# A nanobody against an HTH gntR-type domain-containing protein

Target sequence: MSWTFDNKKPIYLQIMEKIKLQIVSHTLEPNQQLPTVRELASEAGVNPNTIQRALSDLEREGFVYSKRTTGRFVTKDKELIAQSRKQLSEEELEHFVSSMTHFGYEKEELPGVVSDYIKGV

Starting nanobody (the binder), numbered sequentially along the chain: QVQLVESGGGLVQPGGSLRLSCAASGSTVSLYLMGWYRQAPGEQRESVASMTRLGSPFYADSVKGRFTISRDNAKNTVALQMNSLKPEDTAVYYCHAFRSYGSDYGNYWGQGTQVTVSS

Modelled complex:
């Protein structure tokens, strides 16, 4: 429905990644309450147990915390969020460099390619 | 599969130092966000320090200036140098490796090593 998944990768990891993207983009703000397990499962079109695993792992990593009887919330730790943004950005850069070198570009050409693209938007 | 094994924990007096080490097997630490977490009895696990694959560090406020994360790609290890230790640093410390891209994706935890800072 509103989420699409790659079949080659465990669904719970992709859910973690999508929630982290919402956190780093401020679609989910620091200290914001997350949707319930059932709401997330419905939105993503997945088994609630898969959502529960993803949320538990996000809690272990410190991106989500629980308040008894109230629910789960996005971390207040803005520096942890910024670290996640750096890691996700580095993964995007790795993908970009891999693709461009496969197309035949030398790594030394890539700064100019990016600069030209940005100027032409 | 990546396996992470922590070592270097122990008992130390306040103001002392310890160096934790995390040895990885099954892949190379340079592909991952590598981190150290800790959990005291009755508390939630918390992030202590981490390093992105390109080397950008993070430190929790409670450990800034006292703890240093480092990575040794040749030995395939990540270390946490802990100086000026306090009783509130007492916890089980866990090594963590995370990567969401490519064929080496994964979310791996070590077994933990106990650090006790006793007065």
């Amino acid at each position: 429905m509103s989420w699409t998944f790659d079949n080659k990768k465990p669904i719970y990891l992709q859910i973690m990644e999508k929630i982290k993207l919402q956190i780093v983009s401020h679609t989910l703000e620091p200290n914001q309450q997350l949707p319930t397990v059932r709401e997330l499962a419905s939105e993503a079109g997945v088994n609630p147990n898969t959502i529960q695993r993803a949320l538990s792992d996000l809690e272990r990593e410190g991106f989500v915390y629980s308040k008894r009887t109230t629910g789960r919330f996005v971390t207040k730790d803005k520096e942890l969020i910024a670290q996640s943004r750096k890691q996700l950005s580095e993964e995007e850069l790795e993908h970009f460099v891999s693709s461009m070198t496969h197309f035949g570009y030398e790594k030394e050409e890539l700064p100019g390619v990016v600069s030209d693209y940005i100027k032409g938007v | 599969q990546v396996q992470l094994v922590e070592s270097g924990g122990g008992l130390v007096q306040p103001g002392g130092s310890l160096r934790l080490s995390c040895a990885a097997s099954g892949s190379t630490v340079s592909l991952y966000l590598m981190g150290w977490y800790r959990q005291a009895p009755g508390e939630q696990r918390e992030s202590v320090a981490s390093m992105t694959r390109l080397g950008s560090p993070f430190y929790a406020d409670s450990v800034k200036g006292r703890f240093t994360i480092s990575r040794d790609n040749a030995k395939n290890t990540v270390a946490l140098q802990m100086n000026s230790l306090k009783p509130e640093d007492t916890a089980v410390y866990y090594c963590h490796a995370f990567r969401s891209y490519g064929s080496d994706y994964g979310n791996y935890w070590g077994q933990g090593t106990q650090v006790t800072v006793s007065s």

All structures here are computed, and the effect of each replacement is inferred from those models rather than measured.

## CDR3 and CDR2 at the edges of the site

Round 1 tries Y105E. The binder's Tyr105, in CDR3, lies against target Lys9, Pro10 and Leu13 and hydrogen-bonds to the backbone of Lys8. Predicted affinity falls. Glutamate forms a salt bridge with Lys9 but loses the other contacts and sits near the target's negative Glu17. The new charge pair probably cannot repay the loss of a broad ring.

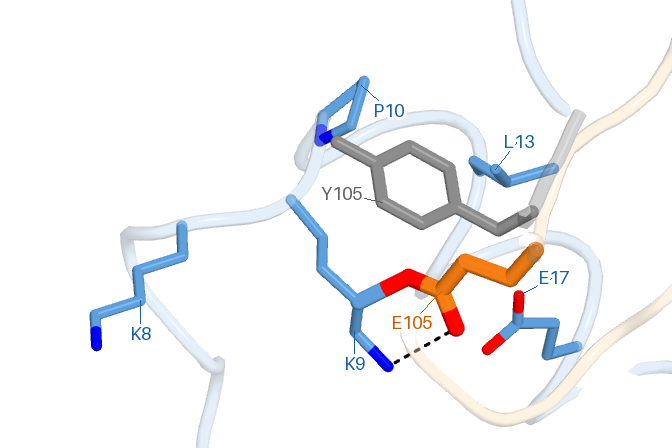
Y105E near target Lys8, Lys9, Pro10, Leu13 and Glu17, with the old side chain gray, the new one orange and target residues blue. These views use one predicted model apiece and draw its polar contacts as dashes; a bond that most other predictions lack is treated as absent in the text.

Round 2 combines P57G/F58R/G106V. In CDR2, Phe58 rests on target Glu79, Leu80 and Gln83, and Pro57 grazes Gln83; in CDR3, Gly106 just reaches target Leu13. The calculation strongly disfavors the trio and finds no reliable binding arrangement. Lost aromatic packing or altered backbone flexibility could be responsible, but the effects cannot be separated.

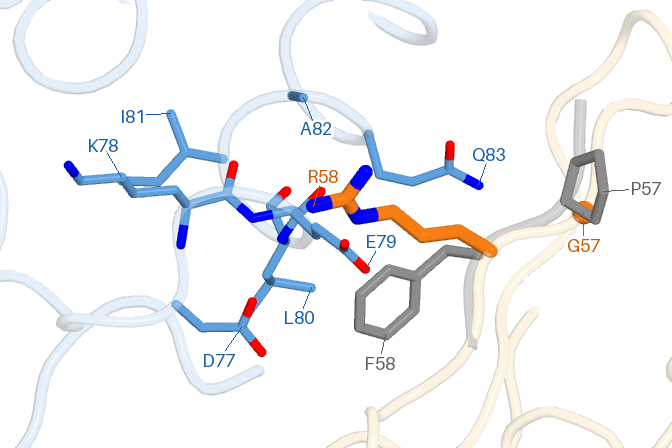
F58R and P57G overlaid on the earlier pose, beside target residues Asp77 to Gln83.

Round 3 makes S56T in CDR2, where the serine's backbone hydrogen-bonds to target Gln83. Predicted affinity rises, and this variant becomes the running best. Threonine gives up that bond and leans on target Lys86. Nearby contacts shift too: the binder's Leu33 gains target Gln83, and its Phe58 trades target Glu79 for Ala82. The extra methyl group may encourage a slightly different seating on the helix.

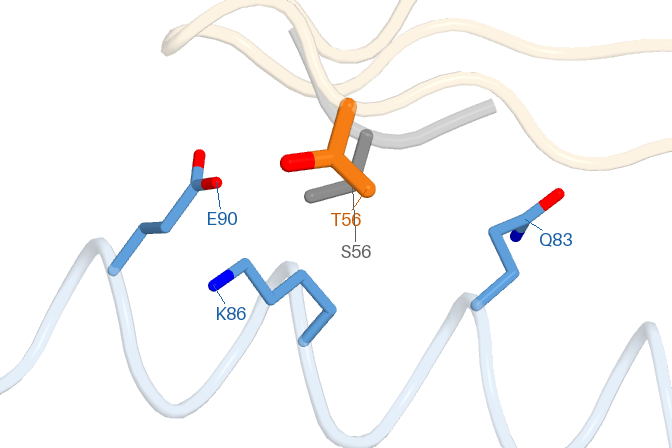
S56T with target Gln83, Lys86 and Glu90.

## The loops along the target's C-terminal region

Round 4 tests Y101L. This CDR3 tyrosine covers target Glu91, Glu94 and His95 and hydrogen-bonds to His95. Predicted affinity falls steeply, and the complex can no longer be modelled with confidence. Leucine has neither a flat ring nor a hydroxyl, and this polar surface may need both.

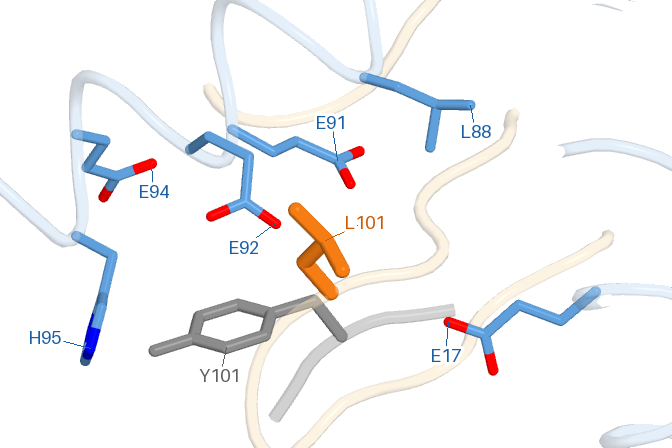
Y101L near target Glu91, Glu94 and His95.

In round 5, Y101H puts a smaller ring in place of the same tyrosine spanning target Glu91 to His95. It is strongly disfavored by the calculation. Histidine hydrogen-bonds to Glu91 and lies against it, but misses Glu94 and His95. Together with the leucine result, this suggests that tyrosine's reach matters and that a polar ring alone is insufficient.

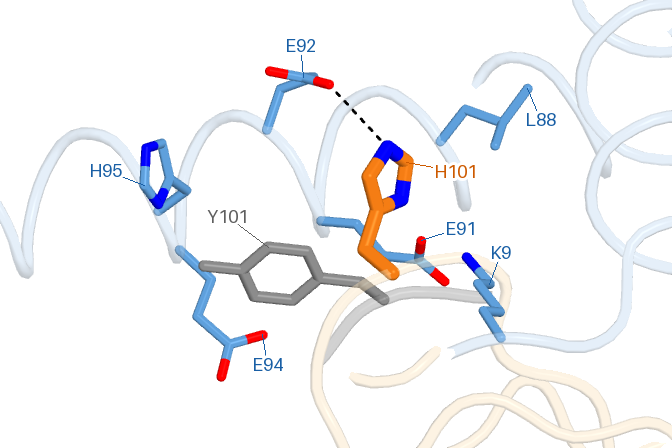
Y101H near target Glu91, Glu94 and His95.

Round 6 introduces T52D in CDR2. Thr52 touches target Lys86 and Glu90 and hydrogen-bonds to the latter. Predicted affinity falls sharply, with no dependable placement of the binder. Aspartate would put a negative charge where a hydroxyl met the Glu90 carboxylate, so repulsion is a likely cause.

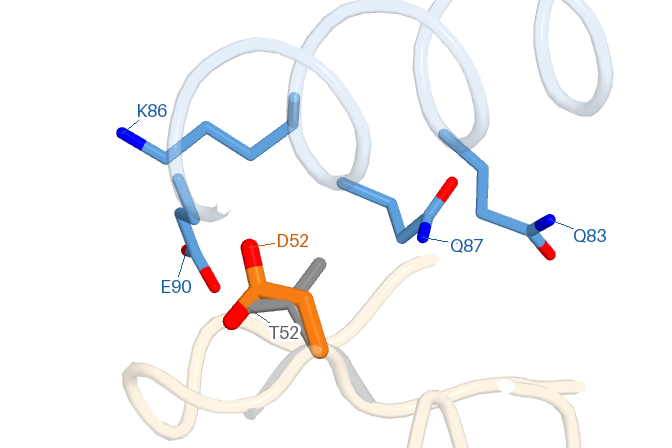
T52D overlaid on the earlier pose, with target Gln83, Lys86, Gln87 and Glu90.

## CDR3 across the target's helices

Round 7 tries Y105H, again replacing the tyrosine that meets target Lys8, Lys9, Pro10 and Leu13. The calculation heavily disfavors it and settles on no clear pose. Like glutamate, histidine probably covers too little of this patch, and it lacks the compensating salt bridge to Lys9.

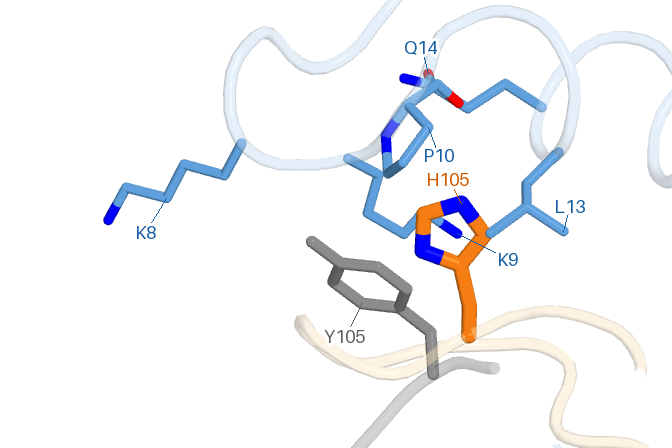
Y105H overlaid on the earlier pose, with target Lys8, Lys9, Pro10 and Leu13.

Round 8 makes F98L in CDR3, where the phenylalanine lies against target Gln87. Predicted affinity falls a long way, and the binder's position becomes uncertain. So modest a contact hardly explains this; the ring may also support the shape of the loop.

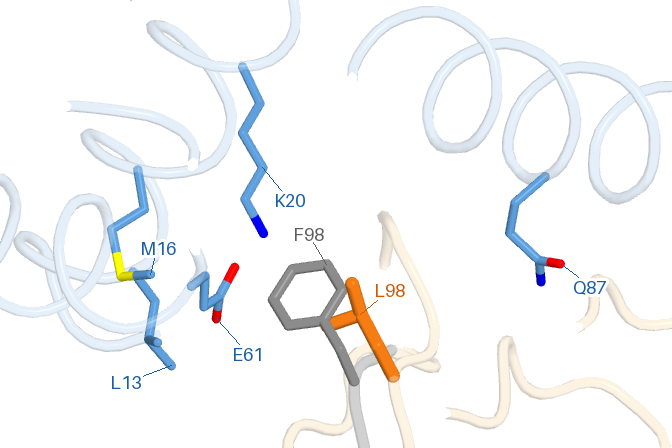
F98L among target Leu13, Met16, Lys20, Glu61 and Gln87.

## Around the target's glutamates and Gln87

Round 9 joins R53H/L54Y/N107K. In CDR2, Arg53 forms a salt bridge with target Glu94, Leu54 rests on Glu90, and both backbones hydrogen-bond to Glu90. In CDR3, Asn107 hydrogen-bonds to target Glu61. The set is strongly disfavored, and the calculation yields no trustworthy complex. Histidine is shorter than arginine and mostly neutral, so it would probably lose the bridge, though any of the replacements could contribute.

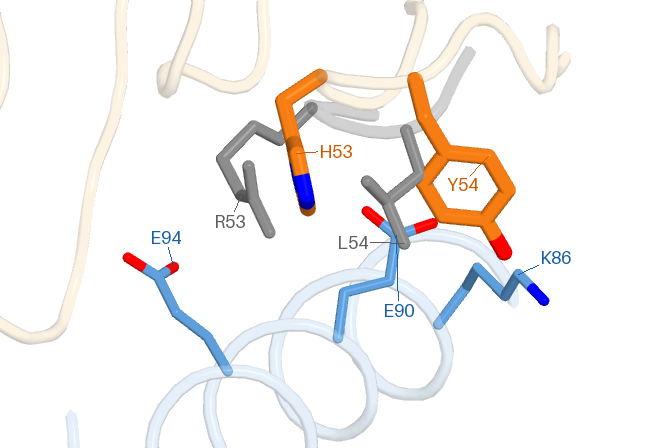
L54Y and R53H overlaid on the earlier pose, with target Lys86, Glu90 and Glu94.

Round 10 tests S100D. This CDR3 serine hydrogen-bonds to target Glu17 and Glu91, and through its backbone to Lys9 and Glu91. A large fall in predicted affinity follows, without a reliable pose. Aspartate between two glutamates would likely be repelled where the small, neutral serine fits.

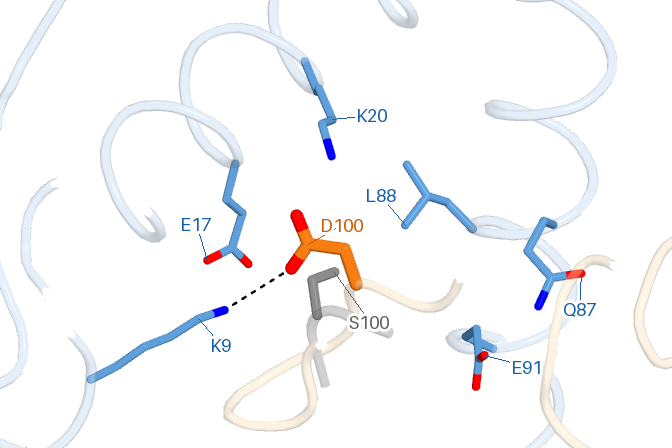
S100D near target Lys9, Glu17, Lys20 and Glu91.

Round 11 brings L33Y to CDR1, where leucine touches target Gln83 and Gln87. Predicted affinity falls. Tyrosine keeps only Gln87, and contacts elsewhere disappear, including that of the binder's Phe58 with target Ala82. The bulkier ring may nudge the binder out of its seat.

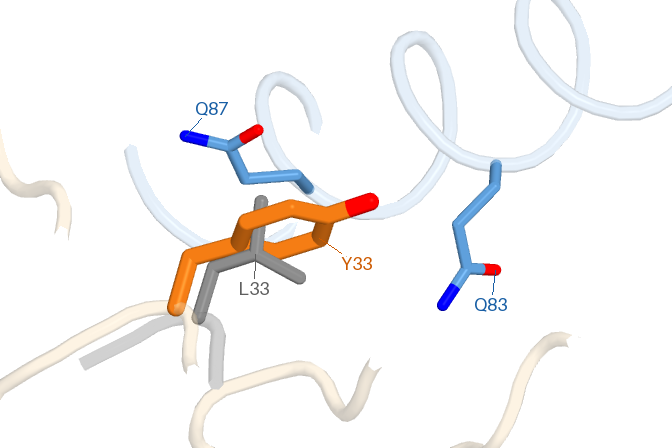
L33Y with target Gln83 and Gln87.

Round 12 makes L54A, shortening the CDR2 side chain that lies against target Glu90. The calculation disfavors it by a wide margin. The backbone hydrogen bond to Glu90 survives, but the packing goes, as does the backbone bond from the binder's Ser100 to target Glu91. A glutamate's carbon stem offers nonpolar surface, which leucine appears to exploit.

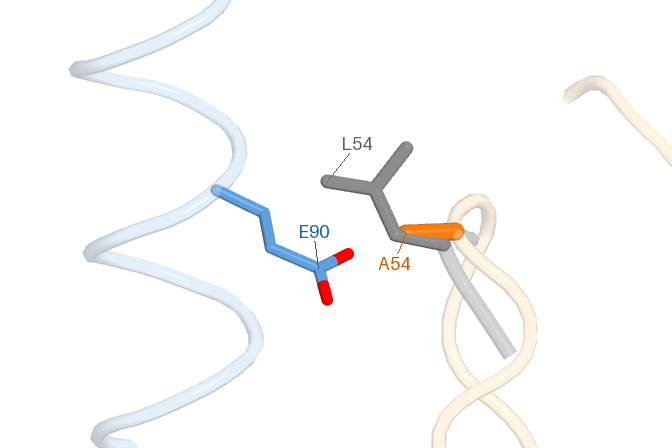
L54A beside target Glu90.

## The CDR2 strand and the base of CDR3

Round 13 combines T56S/F58Y/N107Y. Thr56 touches target Lys86, Phe58 lies on target Ala82, Gln83 and Lys86, and Asn107 hydrogen-bonds to target Glu61. Predicted affinity rises, making this the running best.

The restored Ser56 regains its backbone bond to Gln83. Tyr58 spreads over target Asp77, Glu79, Leu80 and Gln83 and hydrogen-bonds to Asp77. Tyr107 reaches target Leu13, Met16 and Glu61 and hydrogen-bonds to Lys20. Each tyrosine pairs a packing surface with a polar tip, which plausibly suits these mixed patches, but no single replacement can be credited.

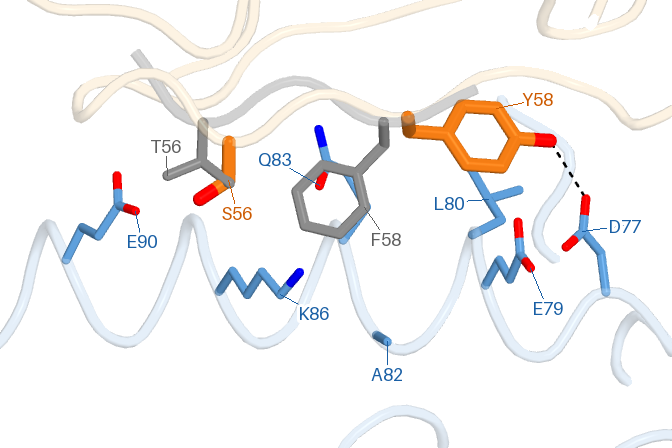
F58Y and T56S with target Asp77, Glu79, Leu80, Gln83 and Lys86.

Round 14 tries S56G, removing the side chain of a residue whose backbone bonds to target Gln83. It is disfavored by the calculation. That bond remains, while the binder's Tyr101 loses a distant backbone bond to target Glu91. The local contacts do not explain the result; glycine may make CDR2 looser than serine or threonine does.

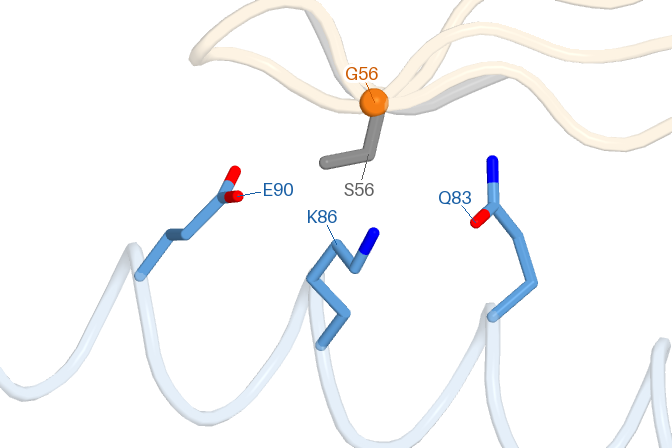
S56G with target Gln83, Lys86 and Glu90.

Round 15 tests L31D/Y32F/S50D. Leu31 and Tyr32 in CDR1 only brush target Gln87, whereas Ser50 in CDR2 hydrogen-bonds to target Gln83 through both backbone and side chain. Predicted affinity falls drastically, and no convincing arrangement emerges. A charge at the closely engaged position 50 is a plausible cause, although the CDR1 changes may also matter.

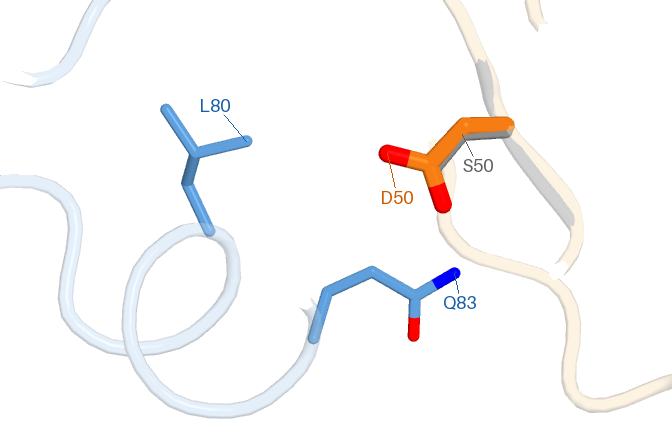
S50D overlaid on the earlier pose, with target Leu80 and Gln83.

Round 16 makes S56L/Y58F/S100H. Ser56 bonds to target Gln83, Tyr58 covers the patch from target Asp77 to Gln83, and Ser100 bonds to target Glu91. The calculation strongly disfavors the combination. Leu56 keeps its bond and adds target Lys86, but Phe58 loses Asp77 and Leu80. His100 touches target Glu17, Leu21 and Leu88 while retaining only the backbone bond to Glu91, and the binder's Tyr101 leaves target His95. The added bulk seems not to repay the lost contacts, though the causes remain entangled.

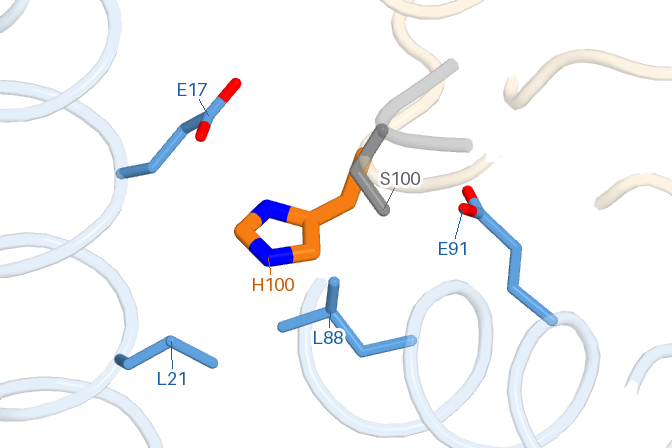
S100H among target Glu17, Leu21, Leu88 and Glu91.

## Aromatic and charged contacts in CDR2 and CDR3

Round 17 applies Y58I/Y59R/Y105L. Tyr58 bonds to target Asp77 and covers its neighbors, Tyr59 skims target Glu79, and Tyr105 rests on target Lys9 and Leu13. Predicted affinity falls steeply, leaving the pose unresolved. Removing two well-packed rings probably contributes, consistent with the earlier results at position 105.

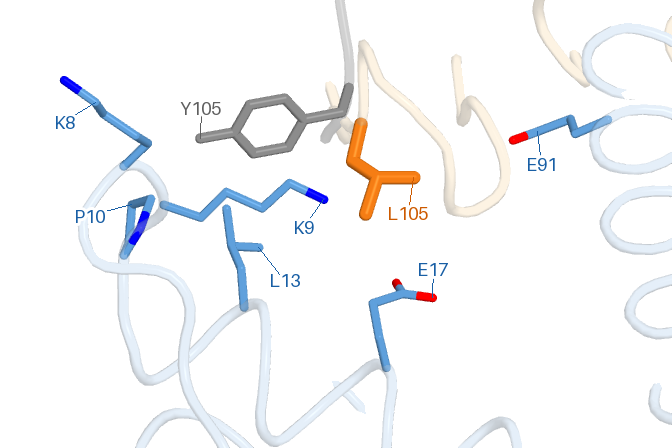
Y105L overlaid on the earlier pose, with target Lys9, Pro10, Leu13 and Glu17.

Round 18 repeats F98L in the present running best, where Phe98 touches target Gln87 and Leu88. Once more the calculation strongly disfavors it. Leucine makes only glancing contacts, and three binder neighbors suffer: Ser100 loses its side-chain bond to target Glu91, Tyr101 its packing with His95, and Tyr107 its bond to Lys20. This supports the inference that the ring holds CDR3 in position.

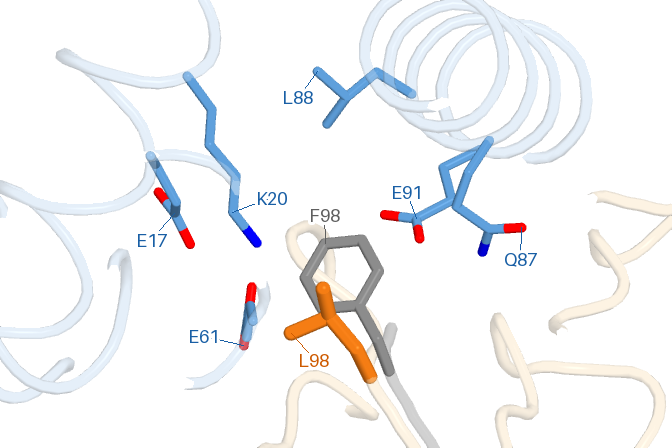
F98L among target Lys20, Glu61, Gln87, Leu88 and Glu91.

Round 19 tries R53Q/Y58E/R99T. Arg53 in CDR2 and Arg99 in CDR3 both form salt bridges with target Glu94, and Tyr58 bonds to target Asp77. Predicted affinity falls sharply, and the model cannot place the binder with confidence. Both positive partners of Glu94 are gone, and a negative charge now faces target Asp77 and Glu79; either change could be damaging.

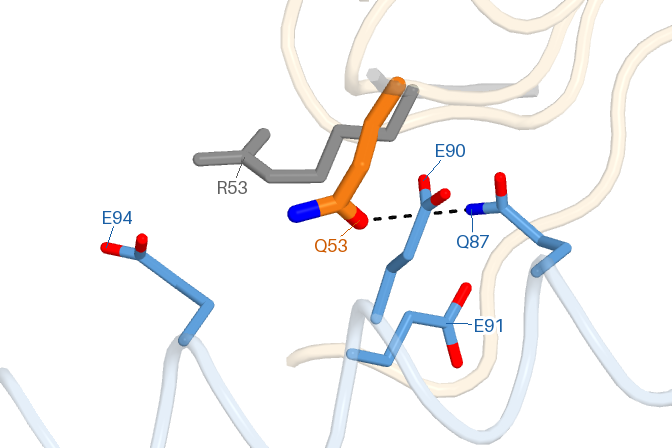
R53Q with target Gln87, Glu90, Glu91 and Glu94.

## What this target wants from a binder

The best design overall comes from round 13 and differs from the start by F58Y/N107Y. Its predicted affinity is far higher than the starting nanobody's, although its modelled interface is only moderately confident.

Final sequence: QVQLVESGGGLVQPGGSLRLSCAASGSTVSLYLMGWYRQAPGEQRESVASMTRLGSPYYADSVKGRFTISRDNAKNTVALQMNSLKPEDTAVYYCHAFRSYGSDYGYYWGQGTQVTVSS

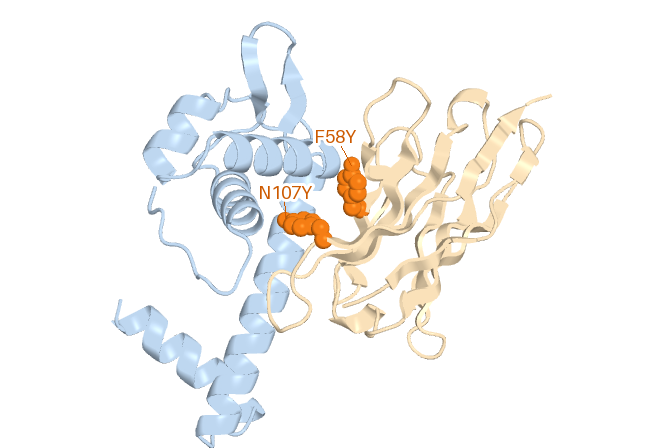
The whole final complex, with the target pale blue, the binder pale orange and side chains that differ from the start as orange spheres.

The predictions favor large rings spread over the target's mixed polar and nonpolar patches. Single replacements support the binder's Phe98 against target Gln87 and Leu88, Tyr101 beside Glu91 and His95, and Tyr105 over Lys9 and Leu13. The binder's Tyr58, reaching target Asp77, and Tyr107, reaching Leu13, Met16 and Lys20, are favored as part of a joint change.

Along the target helix from Gln83 to Glu94, the models prefer small, neutral hydroxyl side chains at binder positions 52, 56 and 100, and leucines at 33 and 54. Ser50 and the two arginines facing target Glu94, Arg53 and Arg99, also look worth keeping, though they were changed only in combinations.

The calculation argues against placing acidic side chains beside the target's glutamates, shrinking the CDR3 rings or Leu54, swapping Leu33 for a bulky tyrosine, and putting glycine at binder position 56.